Scientist: The target is hexitol phosphatase A, with this sequence: MTSEDEQRNPGRYVLFDVDGTLVDAVDNQRRVWATWAGRHGLDAADVYRVALRTRPLETFAAVAPHLDRAECLAALHELEDEDVRTGAYAAFDGASQLLNALPPGAWALVTSNYEHRVRGRFARTGLPVPRVVVDAAAVEEGKPSPLPYLTAAERLGARPEDCLVVEDAPSGVEAGLRAGMTVWGVNSATAPAGVHRHFTSLREAAPEILTAAGVPAPGL

The starting minibinder is: KYKGFAKLSEDVKLEIVYQYALEVVEEGDDDATAEEVLEELREKGFDDGITEDMVASRLRVARR

Structure prediction before any mutation:
Amino acid sequence: MTSEDEQRNPGRYVLFDVDGTLVDAVDNQRRVWATWAGRHGLDAADVYRVALRTRPLETFAAVAPHLDRAECLAALHELEDEDVRTGAYAAFDGASQLLNALPPGAWALVTSNYEHRVRGRFARTGLPVPRVVVDAAAVEEGKPSPLPYLTAAERLGARPEDCLVVEDAPSGVEAGLRAGMTVWGVNSATAPAGVHRHFTSLREAAPEILTAAGVPAPGL
Amino acid sequence: KYKGFAKLSEDVKLEIVYQYALEVVEEGDDDATAEEVLEELREKGFDDGITEDMVASRLRVARR
Repeated sequence: MTSEDEQRNPGRYVLFDVDGTLVDAVDNQRRVWATWAGRHGLDAADVYRVALRTRPLETFAAVAPHLDRAECLAALHELEDEDVRTGAYAAFDGASQLLNALPPGAWALVTSNYEHRVRGRFARTGLPVPRVVVDAAAVEEGKPSPLPYLTAAERLGARPEDCLVVEDAPSGVEAGLRAGMTVWGVNSATAPAGVHRHFTSLREAAPEILTAAGVPAPGL
Repeated sequence: KYKGFAKLSEDVKLEIVYQYALEVVEEGDDDATAEEVLEELREKGFDDGITEDMVASRLRVARR
């Protein structure tokens, strides 16, 4: 059998993580948690130290066990939505040129956040939004479950073996690997465990991503 | 009573309702009805746009 089904072309479809990969929103988390802590009479540094290591519900249980978890969660979401409108963040260097060079049907976003926040940040940073966005509401299980990346591939009509995942975080790398996909790491000093390739910046990765997607590299 | 729930997107509202449903299950209240849970959410200010069917759906998922 010599059909195209026997060839693997990772990069024919590119599945991007958003925060830490395409958009630098580090100060966003610090601002949101500091405001949340202040609203609840808690020390901002202490809250943020825990929040860095835990999911929001675990954070609430640790720093504010006396508060209603649903109220804590609702307040956090209000602050996240406000930060999309008023916060300071930027696209990583090279992101705009990369995304605008990819064919529209050849890429998707896979985020642990909500699509309306991604769209807000992309509008403010000038990044194009693709047809396929898999957000927290689209799946029953988030990263490191493979489900977010498998869902994105399905919506693109792509096989996992033809997908390239671009990620900055260990949980997203694990999700991509469990989905049976090629995973490239970006924007970190050292390679996350299991990545097939690693780049310290998205700018360095961009021409390689375009090559993998079959797009002639422009003069980046 | 929480103020500001109405401003949240439907997906976020359902996440909050689901978290509350998980707390009901964690507390061992297997007999709580969707109607009873919705009344508790209403008392807390988490009921704008939330129907009994939505709560029932979240309870079913939480109980699995």

Colleague: All the structures and effects here come from computer prediction, and none has been confirmed by experiment.

Scientist: The first variant has Y2→F and S9→T. Binder Y2 lies against target E71, A74, A75 and E78, hydrogen bonding to E78 and the alanines' backbone. S9 grazes target H116.

Colleague: It ranks far lower, with no reliable placement on the target. Losing the tyrosine hydroxyl may matter, but the replacements cannot be judged separately.

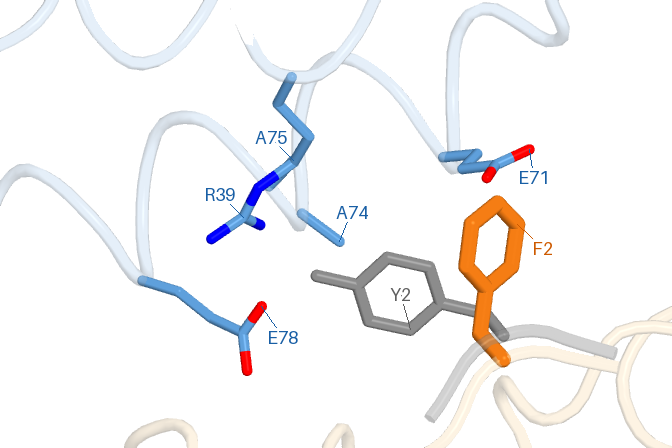
Y2→F overlaid on the earlier pose near target E71, A74, A75 and E78, with the old side chain gray, the new orange and target residues blue. These views use one predicted model apiece and draw its polar contacts as dashes; the text counts only contacts that most of the models share.

Scientist: What about Y20→V? That tyrosine, in the binder's first helix, has no consistent target contact.

Colleague: Computed binding goes up sharply, making this the working design. Valine only brushes target A70, but binder E15 and Q19 gain packing against target H77 and A70, and binder R64 pairs with target E140. Removing bulk may let the helix settle better.

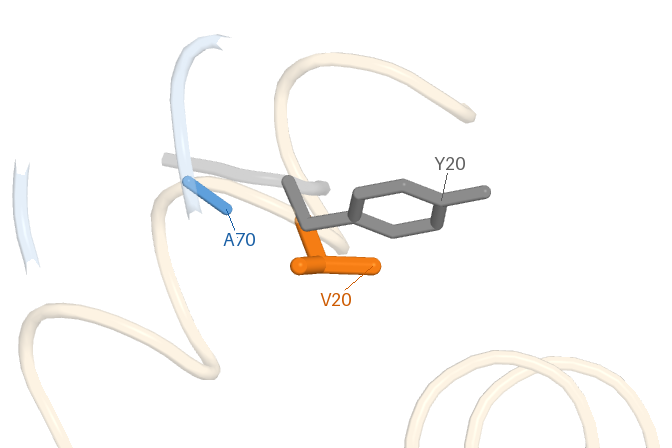
Y20→V beside target A70.

Scientist: Next are L8→F and F46→Y, both in loops. L8 touches target H77 and E78; F46 covers target A70, E71 and A74.

Colleague: The pair comes out far behind in the prediction. F8 adds target A74, while Y46 retains only that alanine. A hydroxyl may fit poorly there, though either replacement could be responsible.

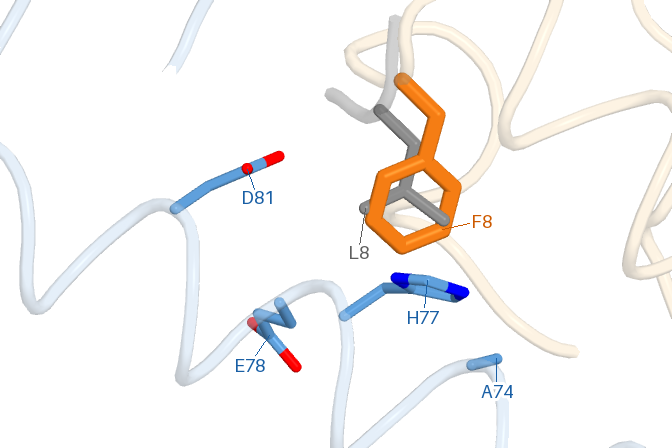
L8→F near target A74, H77, E78 and D81.

Scientist: And S9→A with I16→K? S9 now rests on target H116, and I16 on target L73 and A74.

Colleague: The predicted effect is strongly negative. The binder adopts a different pose, with A9 disengaged and K16 reaching target D68 and A70. A charge probably suits the nonpolar leucine and alanine patch badly, although the lysine isn't tested alone.

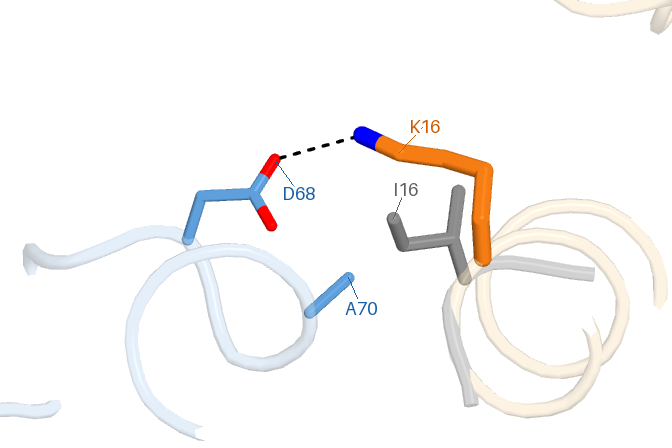
I16→K near target D68 and A70, with the old binder overlaid on the new pose.

Scientist: Binder K44, in the second helix, forms a salt bridge with target D68. What does K44→Q do?

Colleague: It ranks much lower, and no dependable pose emerges. Glutamine is polar but uncharged, which suggests that the charge pair helps position the binder.

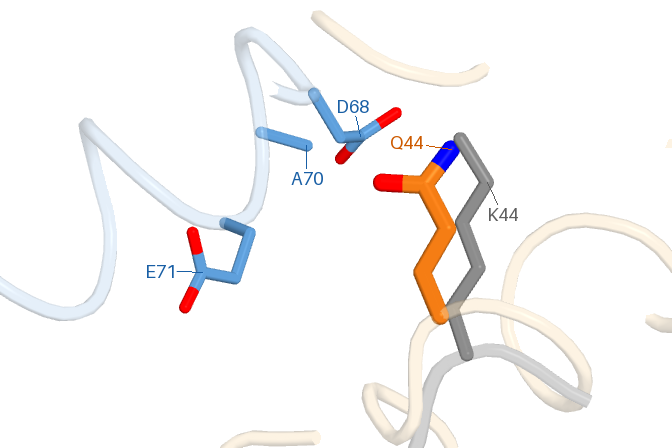
K44→Q overlaid on the earlier pose near target D68, A70 and E71.

Scientist: Suppose L8→F comes alone, replacing the leucine against target H77 and E78.

Colleague: Computed binding hardly moves, so leucine stays. The ring adds target A74 while binder Y2 loses some contacts, perhaps an even trade. That points to F46→Y as the problem in the earlier pair.

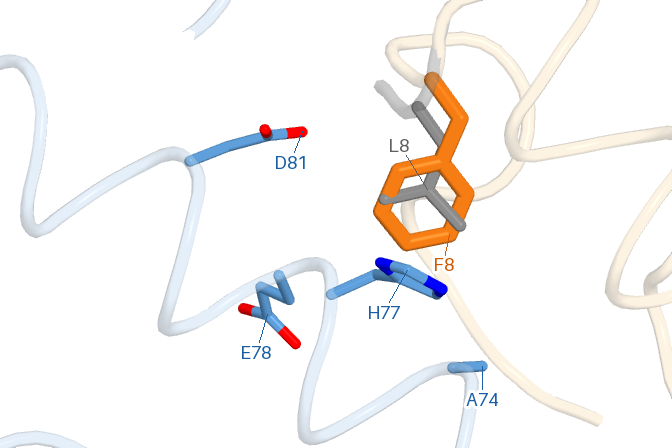
L8→F alone, near target A74, H77, E78 and D81.

Scientist: Now take E23→D with K44→A. Binder E23 sits near the like charge of target D68, which is K44's partner.

Colleague: This variant is predicted to bind far more weakly. D23 forms a salt bridge with target R69, but A44 has no lasting contact. The new bridge apparently cannot make up for the lost one.

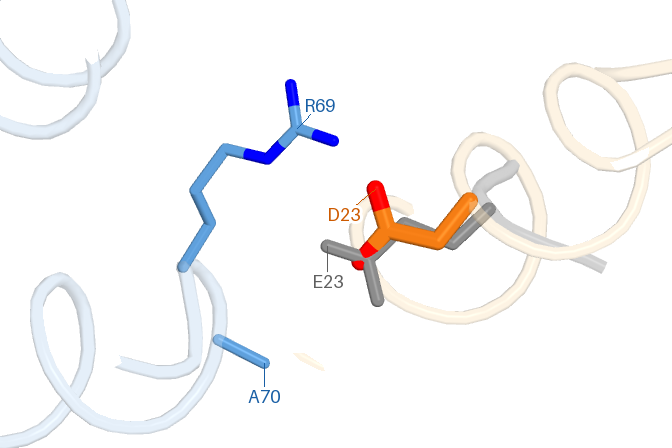
E23→D near target R69 and A70.

Scientist: How does G4→F fare? That loop glycine just skims target E78.

Colleague: It comes out well behind in the prediction. Phenylalanine lies against target A74 and E78, while binder Y2 loses its hydrogen bonds to the target backbone. The ring may crowd Y2 out.

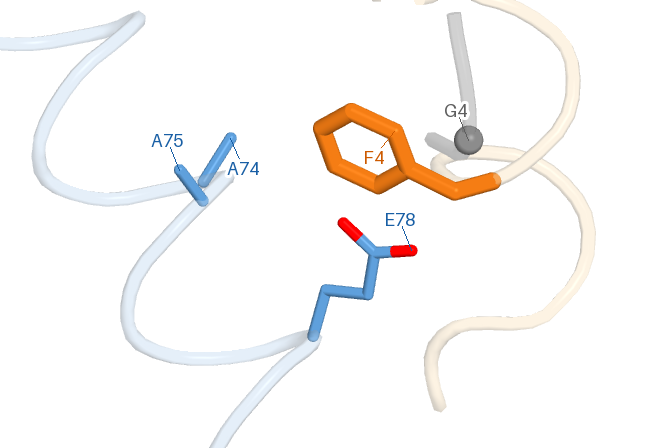
G4→F near target A74, A75 and E78.

Scientist: What if K44→N replaces the lysine paired with target D68?

Colleague: Computed binding drops steeply. Asparagine makes no stable contact. Every replacement tried here removes both length and positive charge, so either or both could matter.

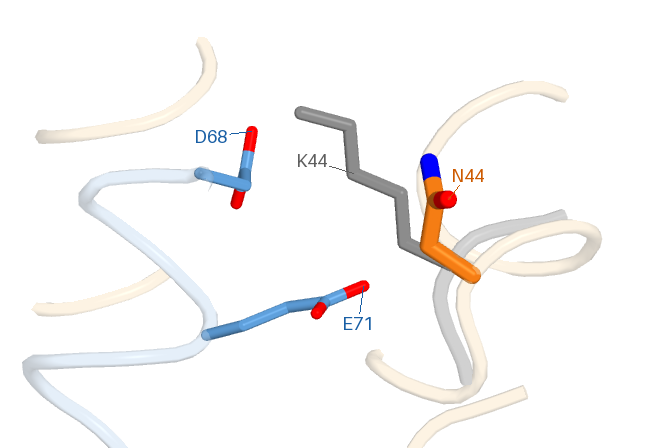
K44→N near target D68 and E71.

Scientist: Consider Y2→F with G4→N. Y2 hydrogen bonds to target A74, A75 and E78, and G4 lightly touches that glutamate.

Colleague: The ranking is about level, and neither is kept. F2 still lies against target A74, A75 and E78, while N4 hydrogen bonds to E78, possibly compensating for the missing hydroxyl. So the hydroxyl is dispensable in this combination.

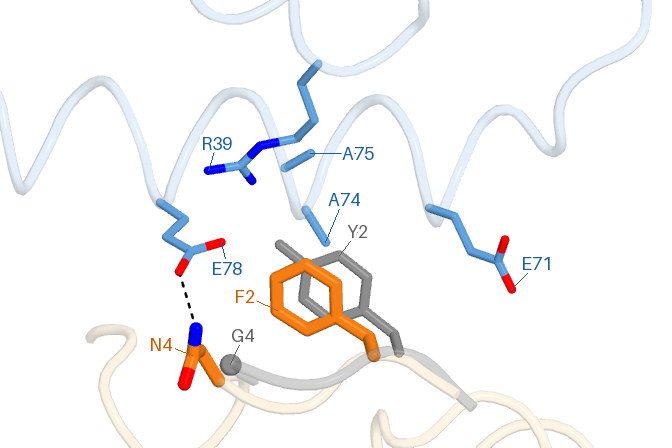
Y2→F and G4→N near target E71, A74, A75 and E78.

Scientist: Then there is S9→T with Q19→V. S9 meets target H116, and Q19, in the first helix, meets target L57 and A70.

Colleague: This is predicted to bind more tightly and becomes the working design. T9 keeps the histidine contact; V19 keeps both of glutamine's partners and adds target R69. Valine plausibly suits the leucine, alanine and arginine's hydrocarbon stem, but neither replacement can take sole credit.

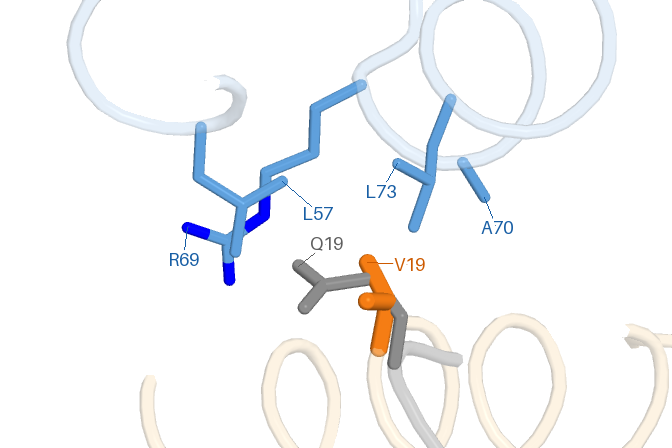
Q19→V near target L57, R69, A70 and L73.

Scientist: What happens with V12→S and F46→Y? V12 nestles against target H77 and Y114, and F46 against target A70, E71 and A74.

Colleague: They rank far lower. S12 hydrogen bonds to target D81 and R117 but leaves Y114, and Y46 holds only A70. Polar bonds may be poor substitutes for the lost packing, though F46→Y was already suspect and could explain the drop itself.

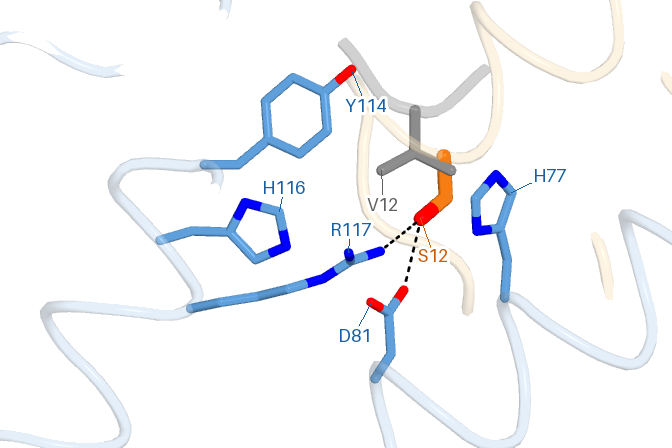
V12→S near target H77, D81, Y114 and R117.

Scientist: And L8→Y with E23→Q? L8 contacts target H77 and E78, while E23 remains near negatively charged target D68.

Colleague: The predicted effect is heavily negative. Y8 hydrogen bonds to target E78 but leaves H77, and Q23 bonds to the backbone of target R69 and A70. Binder Y2 loses its bonds to the target backbone, perhaps outweighing those gains and the relief of charge repulsion.

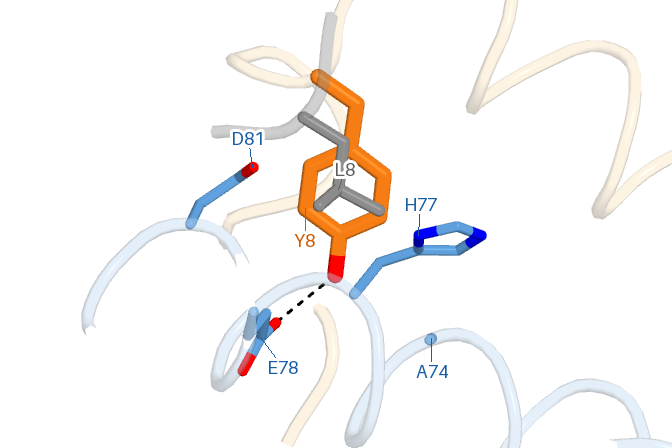
L8→Y near target A74, H77, E78 and D81.

Scientist: How about K3→M and I16→F? K3 grazes target E78, and I16 sits on target L73 and A74.

Colleague: Computed binding falls a long way. M3 has no regular contact, F16 adds target H77, and the pose shifts, moving binder Y2 toward target D81 and R117. The ring may be too bulky, though the methionine could contribute.

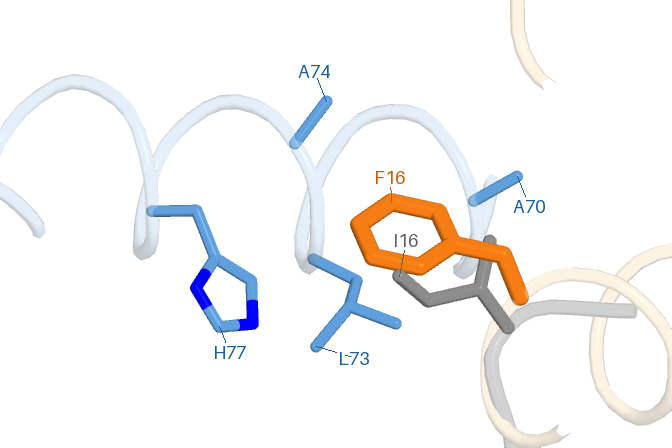
I16→F near target L73, A74 and H77, with the old binder overlaid on the new pose.

Scientist: Does K3→E matter, given the lysine's faint contact with target E78?

Colleague: The predicted effect is negligible, so lysine stays. Glutamate's contact is just as faint, probably too peripheral for the reversed charge to count.

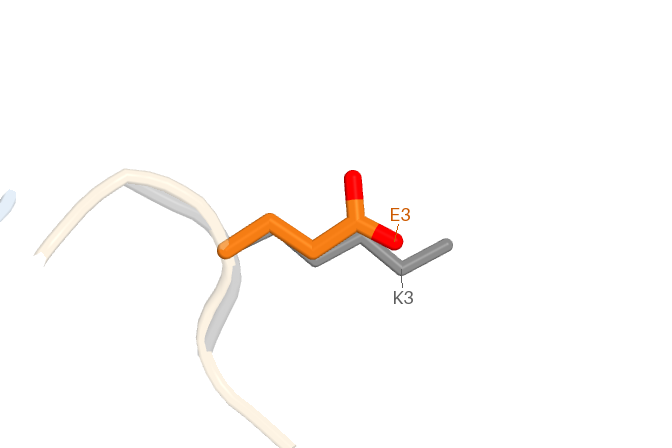
K3→E, with no target residue close enough to be drawn.

Scientist: At the binder's C-terminus, R64 forms a salt bridge with target E140. What about R64→K?

Colleague: It ranks about the same and isn't adopted. Lysine makes no persistent contact, suggesting that this bridge contributes little, unlike the one from binder K44.

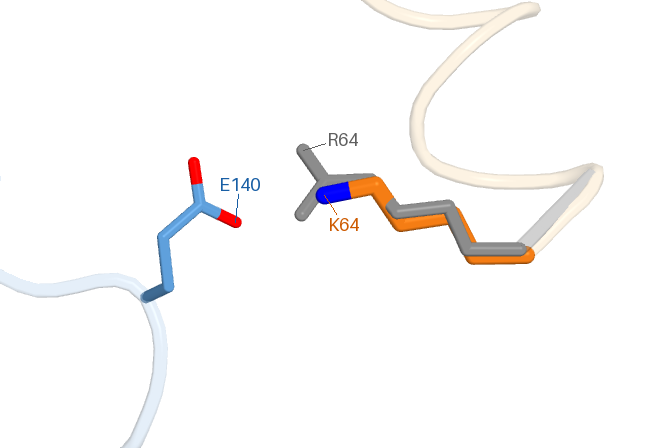
R64→K near target E140.

Scientist: Take G4→A with L8→A. G4 skims target E78, and L8 lies against target H77 and E78.

Colleague: Together they are predicted to bind much more weakly. A4 touches the glutamate, but A8 loses contact, and binder Y2 loses its hydrogen bonds. The leucine's bulk may support this whole loop, though the effect of losing glycine isn't separated.

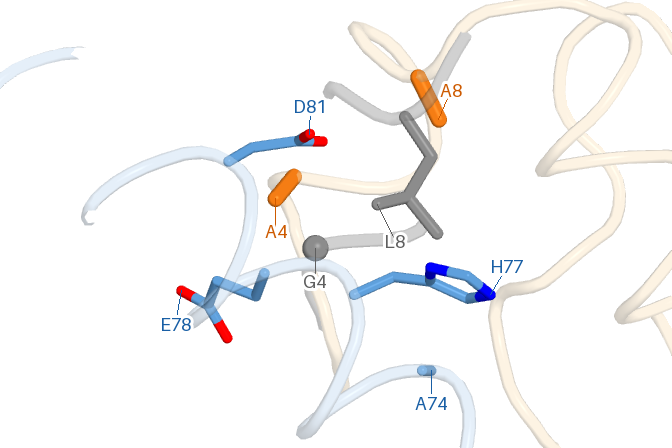
L8→A and G4→A near target A74, H77, E78 and D81.

Scientist: And F46→K, replacing the ring over target A70, E71 and A74?

Colleague: It comes out far behind in the prediction, without a trustworthy pose. Despite the nearby target acids, this spot seems to need a nonpolar ring, which also fits the tyrosine results.

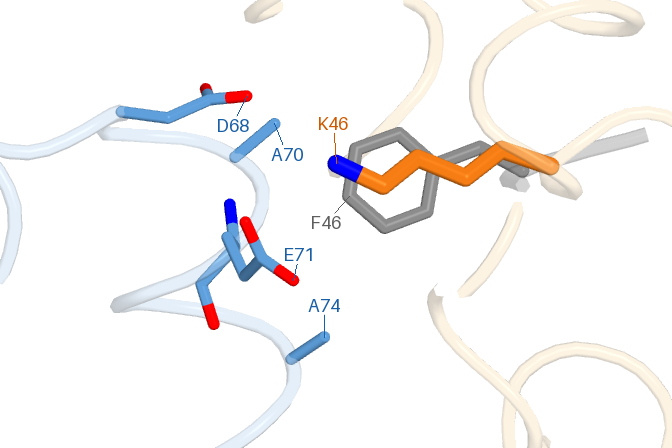
F46→K overlaid on the earlier pose near target D68, A70, E71 and A74.

Scientist: Which design is best overall?

Colleague: The one carrying Y20→V, S9→T and Q19→V. It ranks far higher than the start and has a confidently predicted interface: KYKGFAKLTEDVKLEIVYVVALEVVEEGDDDATAEEVLEELREKGFDDGITEDMVASRLRVARR

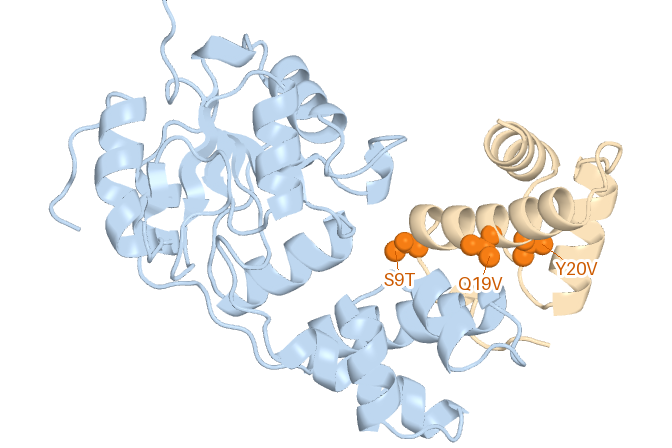
The final complex, with the target pale blue, the binder pale orange and side chains differing from the start as orange spheres.

Scientist: So what does this target want from a binder?

Colleague: The predictions favor nonpolar cover along the target helix from R69 to E78. Binder F46 and I16 cover its alanines and L73, V12 lies between target H77 and Y114, and V19 reaches target L57. Valine is much preferred to tyrosine at binder position 20. In the binder's opening loop, they favor an aromatic ring at 2, leucine or phenylalanine at 8, and no large ring at 4.

Among polar contacts, binder K44 paired with target D68 has the clearest support, whereas binder positions 3 and 64 tolerate the replacements tried. Binder E15 hydrogen bonds to target H77 and Y114, but is never varied.

The predictions argue against neutralizing K44, putting a charge or hydroxyl at binder position 46 and, less certainly, adding charge or bulk at 16. New contacts are no guarantee, since many variants gain some while disturbing existing ones and rank lower.